# Changes to a Minibinder Against an NB-ARC Domain-Containing Protein

The target is an NB-ARC domain-containing protein from Poaceae, the grass family.

Target sequence: MERFTKEQEYALHFLVSLQQILFLNLSKLQSLPEGLQKHTNLKQLVVVSCPVVRSLPEDGLPKSLQELNVCHCGNAELKQQCEGLVGTIPKIILEL

Starting binder sequence: MSRRARLWERFRRRFPEIAAEYERRGIGPERKGLNTIIFALGSPRMREYLRLILEIAREDERQ

Predicted structure:
Amino acid sequence: MERFTKEQEYALHFLVSLQQILFLNLSKLQSLPEGLQKHTNLKQLVVVSCPVVRSLPEDGLPKSLQELNVCHCGNAELKQQCEGLVGTIPKIILEL
Amino acid sequence: MSRRARLWERFRRRFPEIAAEYERRGIGPERKGLNTIIFALGSPRMREYLRLILEIAREDERQ
């Protein structure tokens, strides 16, 4: 799967109690779903081994977010965006 | 067996590897409060996965 459909993005909004979202070993995923900024209880976003994800969601991340963990992804633009959030998100983990 | 446990058993049968990952995190048939979603699928099964997860989440909301 290369991207989330609009239906799938919409379906995530029904998970109103989400505190953690993990994307693990998705070798073809090019983008994260949009609309994550609407999840006001979300504390942790984990993206591990997703080598072709190019960027964080364009509509932003929720203000509630406490941890951003982006490991083994390899994309320089994604890494630069995460580095730009240092000081905004309390905990950022970037490992190669 | 509770309705949540029946939904979880259906989920485990269809997505055994993902269900095991939830269970390692303490989320399972008798544990309410689905506060985590795991995407480890990159295939045409995503629609079915989300449908089953949403059924469980809605059952948790009824409480």

Every structure described here is a computed model, and whether a change helped, hurt or left binding alone was likewise judged by computation, not by experiment.

1. The first mutant carried Arg25Glu, in the binder's second helix. According to the prediction, it bound the target far worse than the parent, so Arg25 stayed. In the parent, Arg25 sat at the margin of the interface, close to target Gln20 and Leu22. Glu25 held no steady contact, and binder Ile53, in the third helix, lost its packing against target Leu15. Swapping a positive charge for a negative one probably contributed, though such slight contacts do not account for so large a drop.

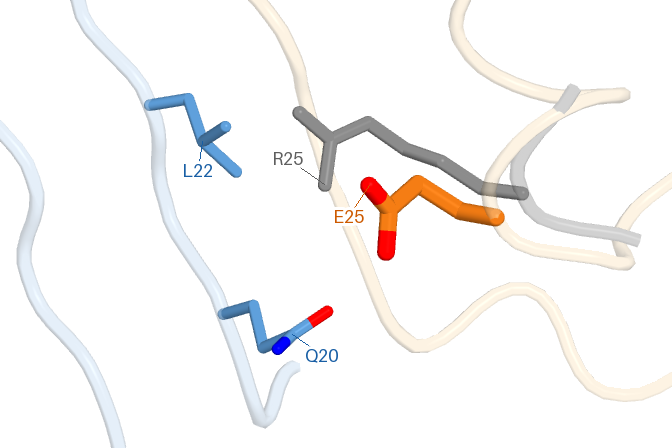
Close-up of Arg25Glu, with the old side chain in gray, the new one in orange and target Gln20 and Leu22 in blue. Throughout, dashed lines are the polar contacts of just the one model drawn; a bond that most other predictions lack is treated as absent in the text.

2. Next came Glu61Asp, near the end of the binder's third helix. The mutant was predicted to match the parent, and the replacement was not carried forward. Glu61 had only grazed target Phe14 and Val16; Asp61 grazed Val16 and Ser17 instead, while binder Ser43 picked up packing against target Met1. The negative charge was retained on a shorter side chain, which probably explains why so little changed.

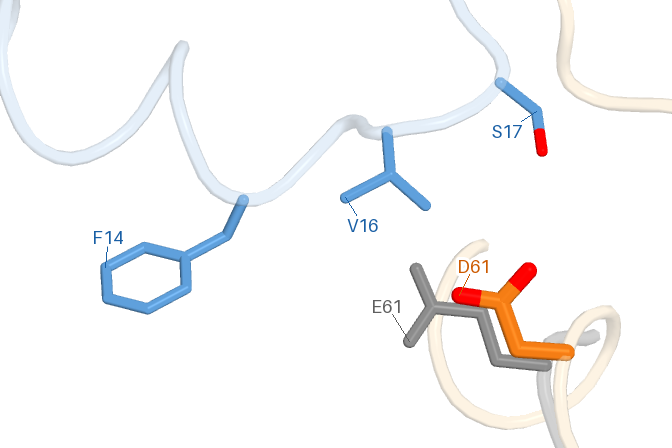
Close-up of Glu61Asp beside target Phe14, Val16 and Ser17.

3. Leu54Val trimmed a side chain in the middle of the third helix. With this replacement, binding was predicted to be comparable to the parent's, and Leu54 was kept. Leu54 had packed against target Ala11, Phe14 and Leu15. Val54 still covered Phe14 and Leu15 but no longer reached Ala11. Both side chains are hydrophobic, so the smaller one probably preserved enough of the contact.

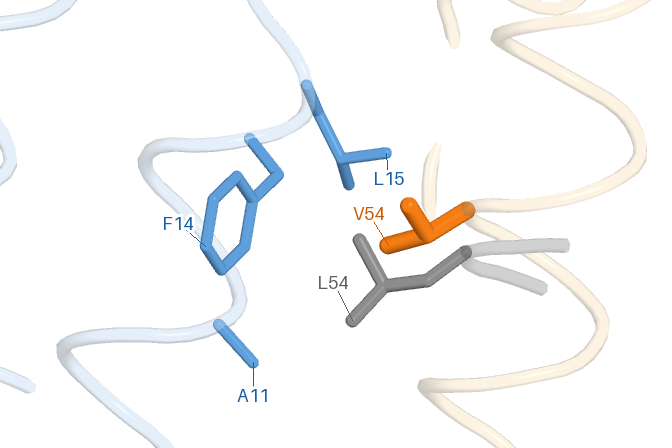
Close-up of Leu54Val beside target Ala11, Phe14 and Leu15.

4. Ile38Gln/Met46Lys altered the binder's strand and the start of its third helix together. The double mutant's engagement with the target was predicted to be severely impaired, and neither replacement was kept. Ile38 had packed on target Leu22 and Leu24, and Met46 on target Met1. Neither new side chain could be placed with confidence. A polar group and a charged one had taken over greasy contacts, a likely cause of the loss, but the pair cannot be separated.

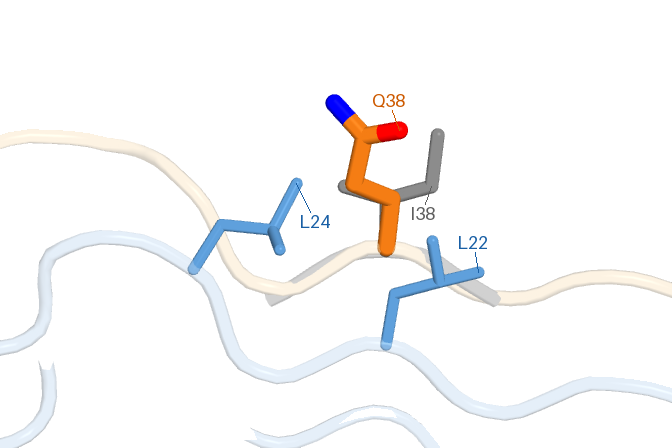
Close-up of Ile38Gln beside target Leu22 and Leu24.

5. Phe39Met changed the last residue of the binder's strand. With the parent as the baseline, it was predicted to leave affinity unchanged, and Phe39 remained. Phe39 had packed on target Phe4, Leu12, Ile21 and Phe23, while its backbone hydrogen-bonded with Leu22 and Leu24. Met39 kept the backbone bonds and the packing on Phe4 and Phe23, but not that on Leu12 or Ile21. Elsewhere, binder Ser43 gained contact with target Met1 and Ile53 lost Leu15. Met is also hydrophobic, which may be why the exchange was tolerated.

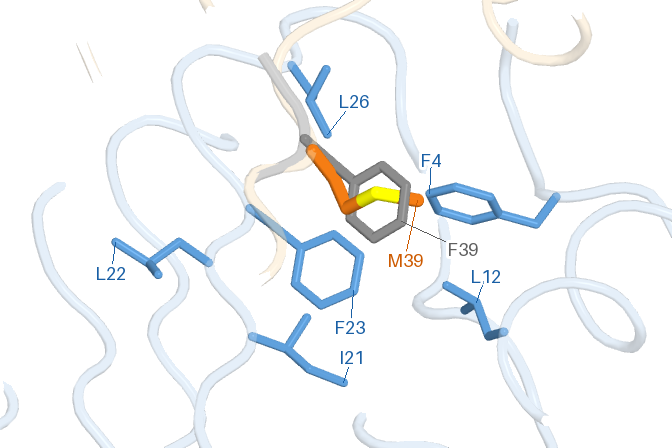
Close-up of Phe39Met beside target Phe4, Leu12, Ile21, Leu22, Phe23 and Leu26.

6. Phe39Leu tested the same strand position with a branched aliphatic side chain. According to the prediction, this mutant bound better than the parent, and it became the new parent. Leu39 kept the backbone bonds with target Leu22 and Leu24 and the packing on Phe4, Leu12 and Phe23, giving up only Ile21. Around it, binder Ala40 now packed on target Leu24, Ser43 on Met1 and Met46 on Phe4. A plausible reading is that the less bulky side chain let its neighbors settle closer.

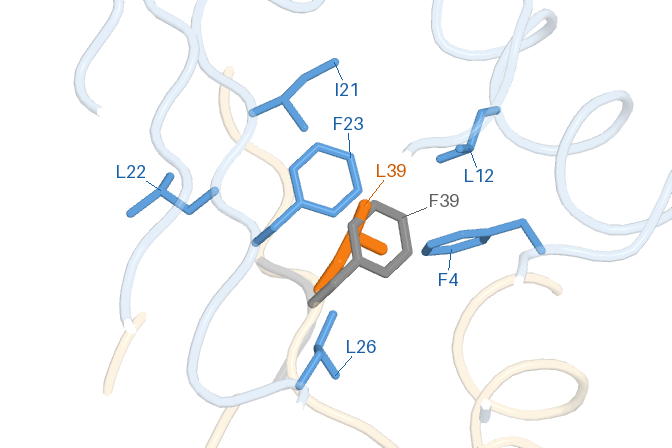
Close-up of Phe39Leu beside target Phe4, Leu12, Ile21, Leu22, Phe23 and Leu26.

7. Thr36His fell early in the strand. The mutant was predicted to underperform the parent by a wide margin, and Thr36 was retained. Thr36 had both packed on target Gln20 and hydrogen-bonded to it; His36 kept only the packing. Farther off, binder Arg47 lost its salt bridge with target Glu7, and Leu50 its packing on Ala11. The bulkier ring probably fitted less well beside Gln20.

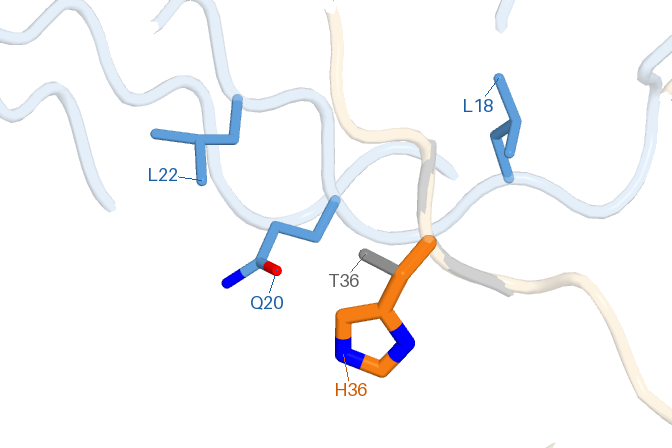
Close-up of Thr36His beside target Leu18, Gln20 and Leu22.

8. Met46Gln/Ala57Tyr put two replacements into the third helix. Binding was predicted to be poorer than the parent's, so both were dropped. Met46 had packed on target Met1, Phe4 and Gln8, whereas Gln46 only skimmed them. Tyr57, by contrast, packed on target Leu15 and Ser17 and hydrogen-bonded to Ser17 and to the backbone of Val16 and Ser17, where Ala57 had hardly made contact. Binder Ile37 also gained packing on Leu15. The new contacts evidently did not compensate; losing a hydrophobic side chain at 46 may be why, but the two effects were not isolated.

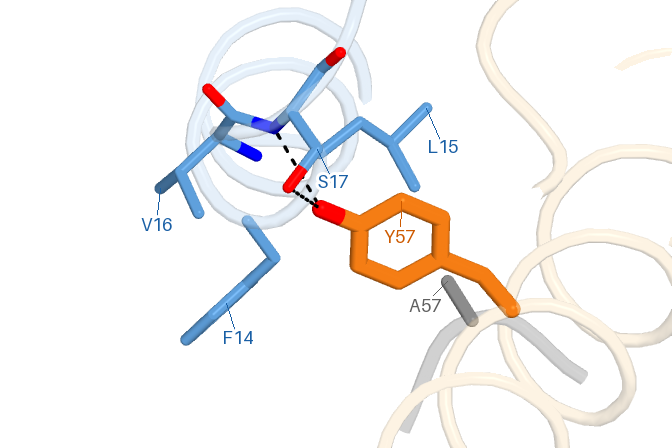
Close-up of Ala57Tyr beside target Phe14, Leu15, Val16 and Ser17.

9. Ala40Pro lay in the loop just after the strand. The mutant's engagement was predicted to be badly impaired, and Ala40 was kept. Ala40 had packed on target Leu24; Pro40 made only slight contact with Leu24 and Leu26. Binder Leu41 gained a backbone bond with Leu24 and packing on Asn25, and Glu61 a hydrogen bond to Ser17. Against that, Leu39 lost Leu12, Ser43 lost Met1 and Met46 lost Phe4. Proline's rigid ring probably disturbed the loop.

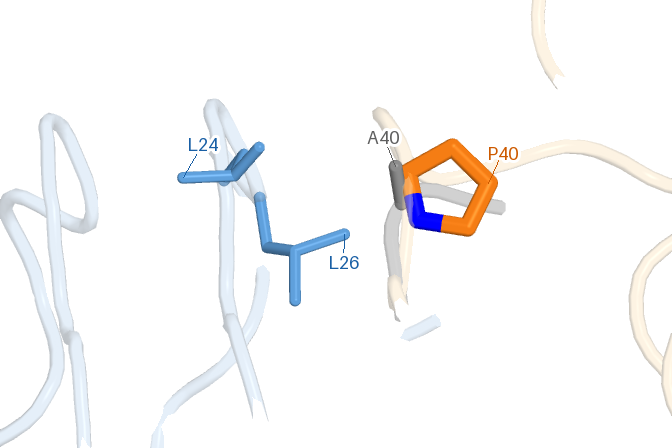
Close-up of Ala40Pro beside target Leu24 and Leu26.

10. Thr36Ile/Arg58Ala returned to the strand and added a change in the third helix. With the parent as the baseline, the pair was predicted to lower affinity, and the parent stood. Ile36 packed on target Gln20 and Leu22, but Thr36's hydrogen bond to Gln20 was gone. Position 58 had no steady contact before or after. The missing polar partner for Gln20 is the likelier cause, though Arg58Ala cannot be excluded.

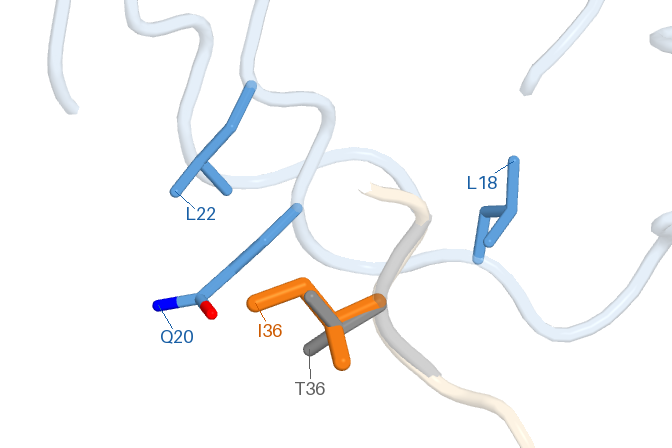
Close-up of Thr36Ile beside target Leu18, Gln20 and Leu22.

11. Ile53Gln placed a polar side chain in the third helix. According to the prediction, this mutant bound far worse than the parent, and Ile53 stayed. Ile53 had packed on target Leu15, which Gln53 only brushed. Binder Leu54 also let go of Ala11. Gains by Asn35 with Gln19, Ile37 with Leu12 and Ile38 with Leu22 did not offset this. A polar group facing a leucine is probably a poor match.

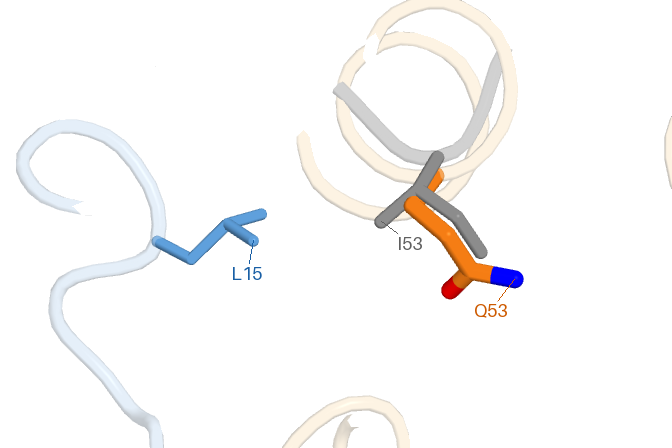
Close-up of Ile53Gln beside target Leu15.

12. Leu39Tyr/Leu54Phe introduced two aromatic side chains, one in the strand and one in the third helix. The mutant was predicted to fall far short of the parent, and neither replacement was adopted. Tyr39 kept the backbone bonds and packed on target Phe4, Ile21 and Phe23, but left Leu12. Phe54 kept Ala11 and Leu15 but left Phe14. Binder Ile37 gained Leu12, while Ala40 lost Leu24, Met46 lost Phe4 and Arg47 lost its salt bridge with Glu7. Added bulk may have pushed neighbors away; which residue was responsible is unresolved.

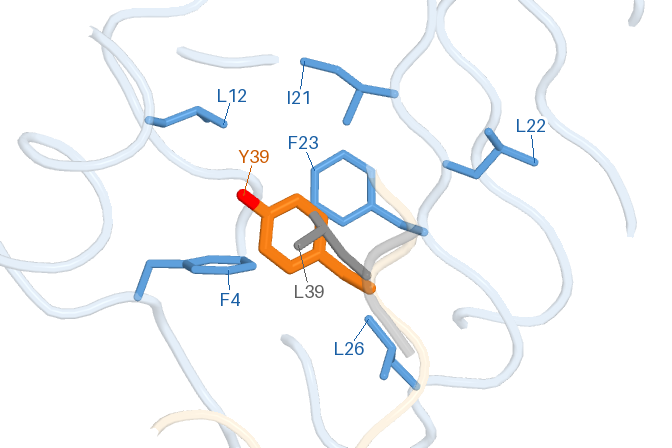
Close-up of Leu39Tyr beside target Phe4, Leu12, Ile21, Leu22, Phe23 and Leu26.

13. Asn35Leu/Ile38Met changed the residue leading into the strand and one within it. Binding was predicted to be much poorer, and the parent was retained. Leu35 preserved the backbone bonds with target Gln19 and Gln20 and packed on Ser17 as well as Gln19; Met38 packed on Leu22. Binder Ala57 and Glu61 also gained contacts, at Leu15 and Ser17. Yet Ile37 lost Ile21, Leu39 lost Leu12 and Ala40 lost Leu24. Exchanging polar Asn35 for a greasy side chain beside Gln19 may have hurt, but the paired change leaves that open.

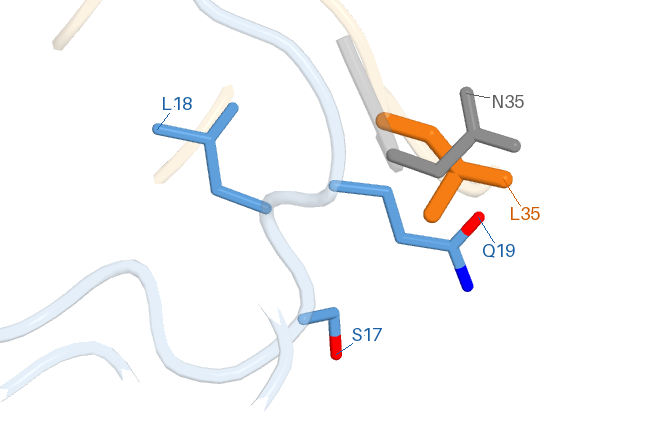
Close-up of Asn35Leu beside target Ser17, Leu18 and Gln19.

14. Arg25Tyr revisited the second helix. The mutant's engagement with the target was predicted to be greatly weakened, and Arg25 was kept again. Tyr25 packed on target Leu22, which Arg25 had only approached, while binder Leu39 lost Leu12. As with Glu at this position, the positive charge was gone, which may matter more than the added contact.

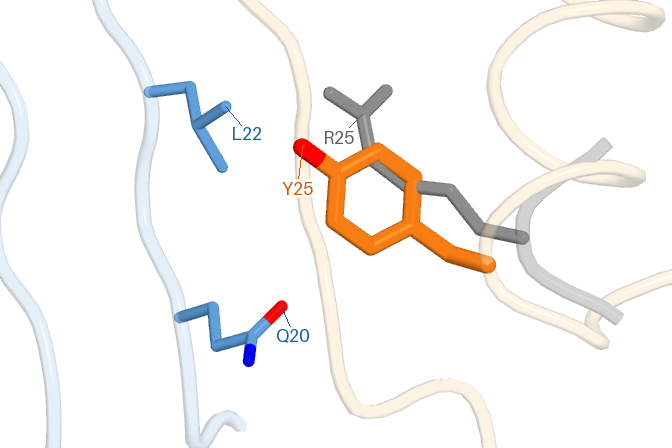
Close-up of Arg25Tyr beside target Gln20 and Leu22.

15. Leu34Val/Gly42Asn altered the loops on either side of the strand. With the parent as the baseline, the pair was predicted to lower affinity sharply, and it was set aside. Val34 lost Leu34's light contact with target Ser17 and Leu18. Asn42 packed on Leu26 and hydrogen-bonded to Ser27 and to the backbone of Asn25 and Ser27. Binder Ile37 and Ala57 gained Leu15, and Leu39 exchanged Leu12 for Ile21, but Ser43 lost Met1 and Met46 lost Phe4. A side chain at a former glycine may have shifted the loop, though either replacement could be at fault.

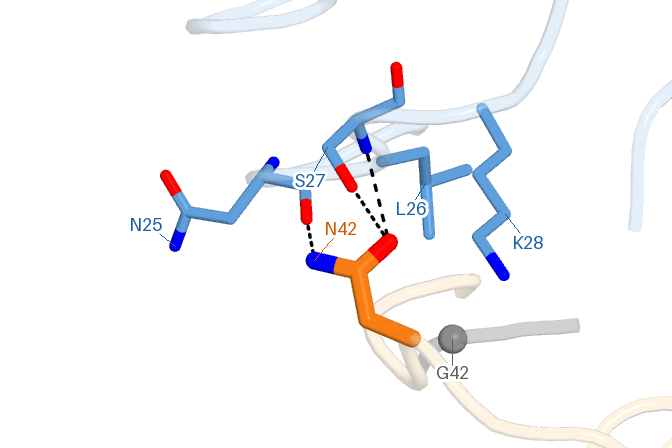
Close-up of Gly42Asn, with the old binder laid onto the new pose, beside target Asn25, Leu26, Ser27 and Lys28.

16. Leu34Phe/Glu61Gln combined a loop change with one late in the third helix. According to the prediction, the double mutant bound better than the parent, and both replacements were carried forward. Phe34 remained a peripheral contact, near target Leu15, Ser17 and Leu18. Gln61 packed on Phe14, which Glu61 had only touched. Binder Ile37 gained Leu12, Arg51 formed a salt bridge with Glu7, and Leu54 traded Leu15 for Tyr10, while Leu50 lost Ala11. Removing a negative charge beside Phe14 may have helped, but the two contributions were not separated.

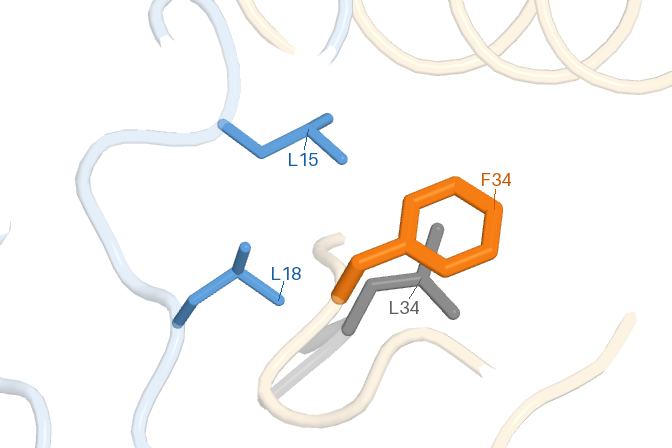
Close-up of Leu34Phe beside target Leu15 and Leu18.

17. Leu39Met/Ser43Ala changed the strand's end and the nearby loop. The mutant was predicted to trail the new parent by a wide margin, and neither replacement was kept. Met39 retained all of Leu39's packing and backbone bonds, and Ala43 packed on target Met1, which Ser43 had only grazed. The one recorded loss was the salt bridge between binder Arg51 and target Glu7. That may have contributed, but the contacts do not really explain the size of the drop.

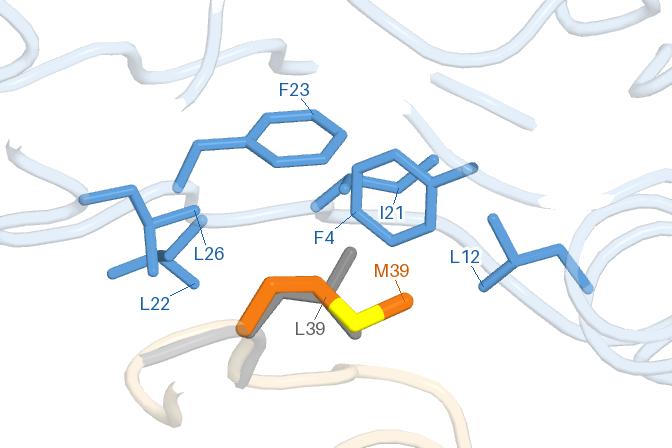
Close-up of Leu39Met beside target Phe4, Leu12, Ile21, Leu22, Phe23 and Leu26.

18. Leu41Trp enlarged a loop residue after the strand. Binding was predicted to be much poorer, and Leu41 remained. Leu41 had lightly touched target Met1 and Leu26; Trp41 instead formed a backbone bond with Leu24. Meanwhile binder Ile37 lost Leu12 and Ile21, and Leu39 lost Leu12. The large aromatic side chain probably displaced the strand's hydrophobic contacts.

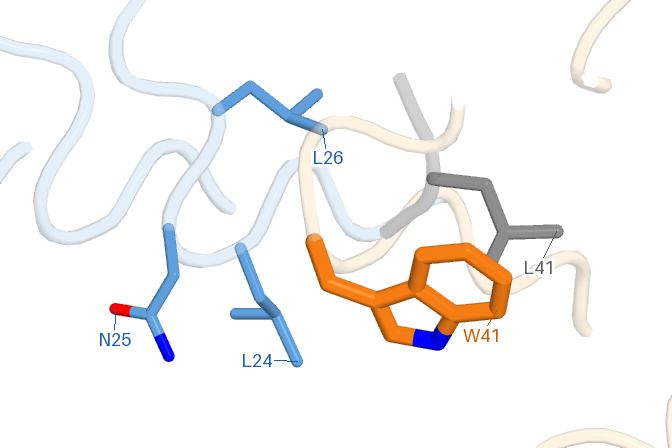
Close-up of Leu41Trp beside target Leu24, Asn25 and Leu26.

The overall best design by prediction was therefore the mutant with Leu34Phe, Phe39Leu and Glu61Gln, expected to bind far better than the starting binder.

Final binder sequence: MSRRARLWERFRRRFPEIAAEYERRGIGPERKGFNTIILALGSPRMREYLRLILEIAREDQRQ

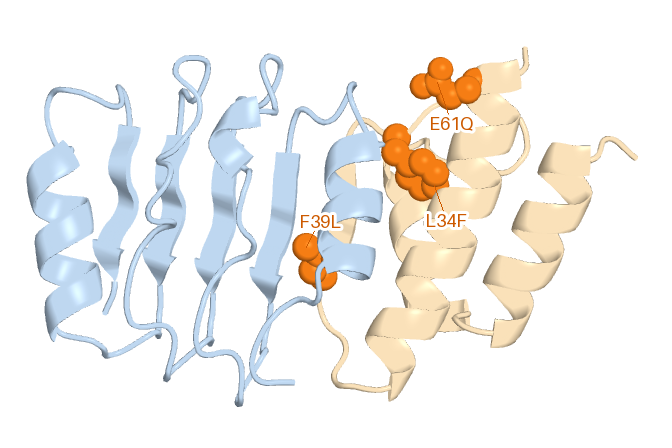
The whole final complex, with the target in pale blue, the binder in pale orange and the side chains that differ from the start as orange spheres.

The predictions favor a binder that meets this target with a strand and a helix. Binder residues 35, 37 and 39 pair by backbone with target Gln19 to Leu24. Along that strand, position 36 favors Thr, small and able to hydrogen-bond to Gln20; His and Ile both came with losses. Position 37 supplies hydrophobic packing on Leu12, Leu18 and Ile21. Position 39 favors Leu over Phe, with Met no better than Phe; Tyr fared badly, but only alongside another change. Just beyond, Ala40 and Leu41 are best left alone, since Pro and Trp were costly.

On the third helix, Ile53 should stay hydrophobic to cover Leu15, and Leu54 tolerates Val. Met46 probably needs to remain hydrophobic near Met1 and Phe4, though its polar replacements were only tried in pairs. Arg51 can reach Glu7, and Gln61 suits the edge of Phe14, with its share of the gain unproven. On the second helix, Arg25 is worth keeping: neither Glu nor Tyr could replace it. Above all, the predictions warn against judging a replacement by its own new contacts, because several mutants gained some and still lost ground when neighboring hydrophobic packing came apart.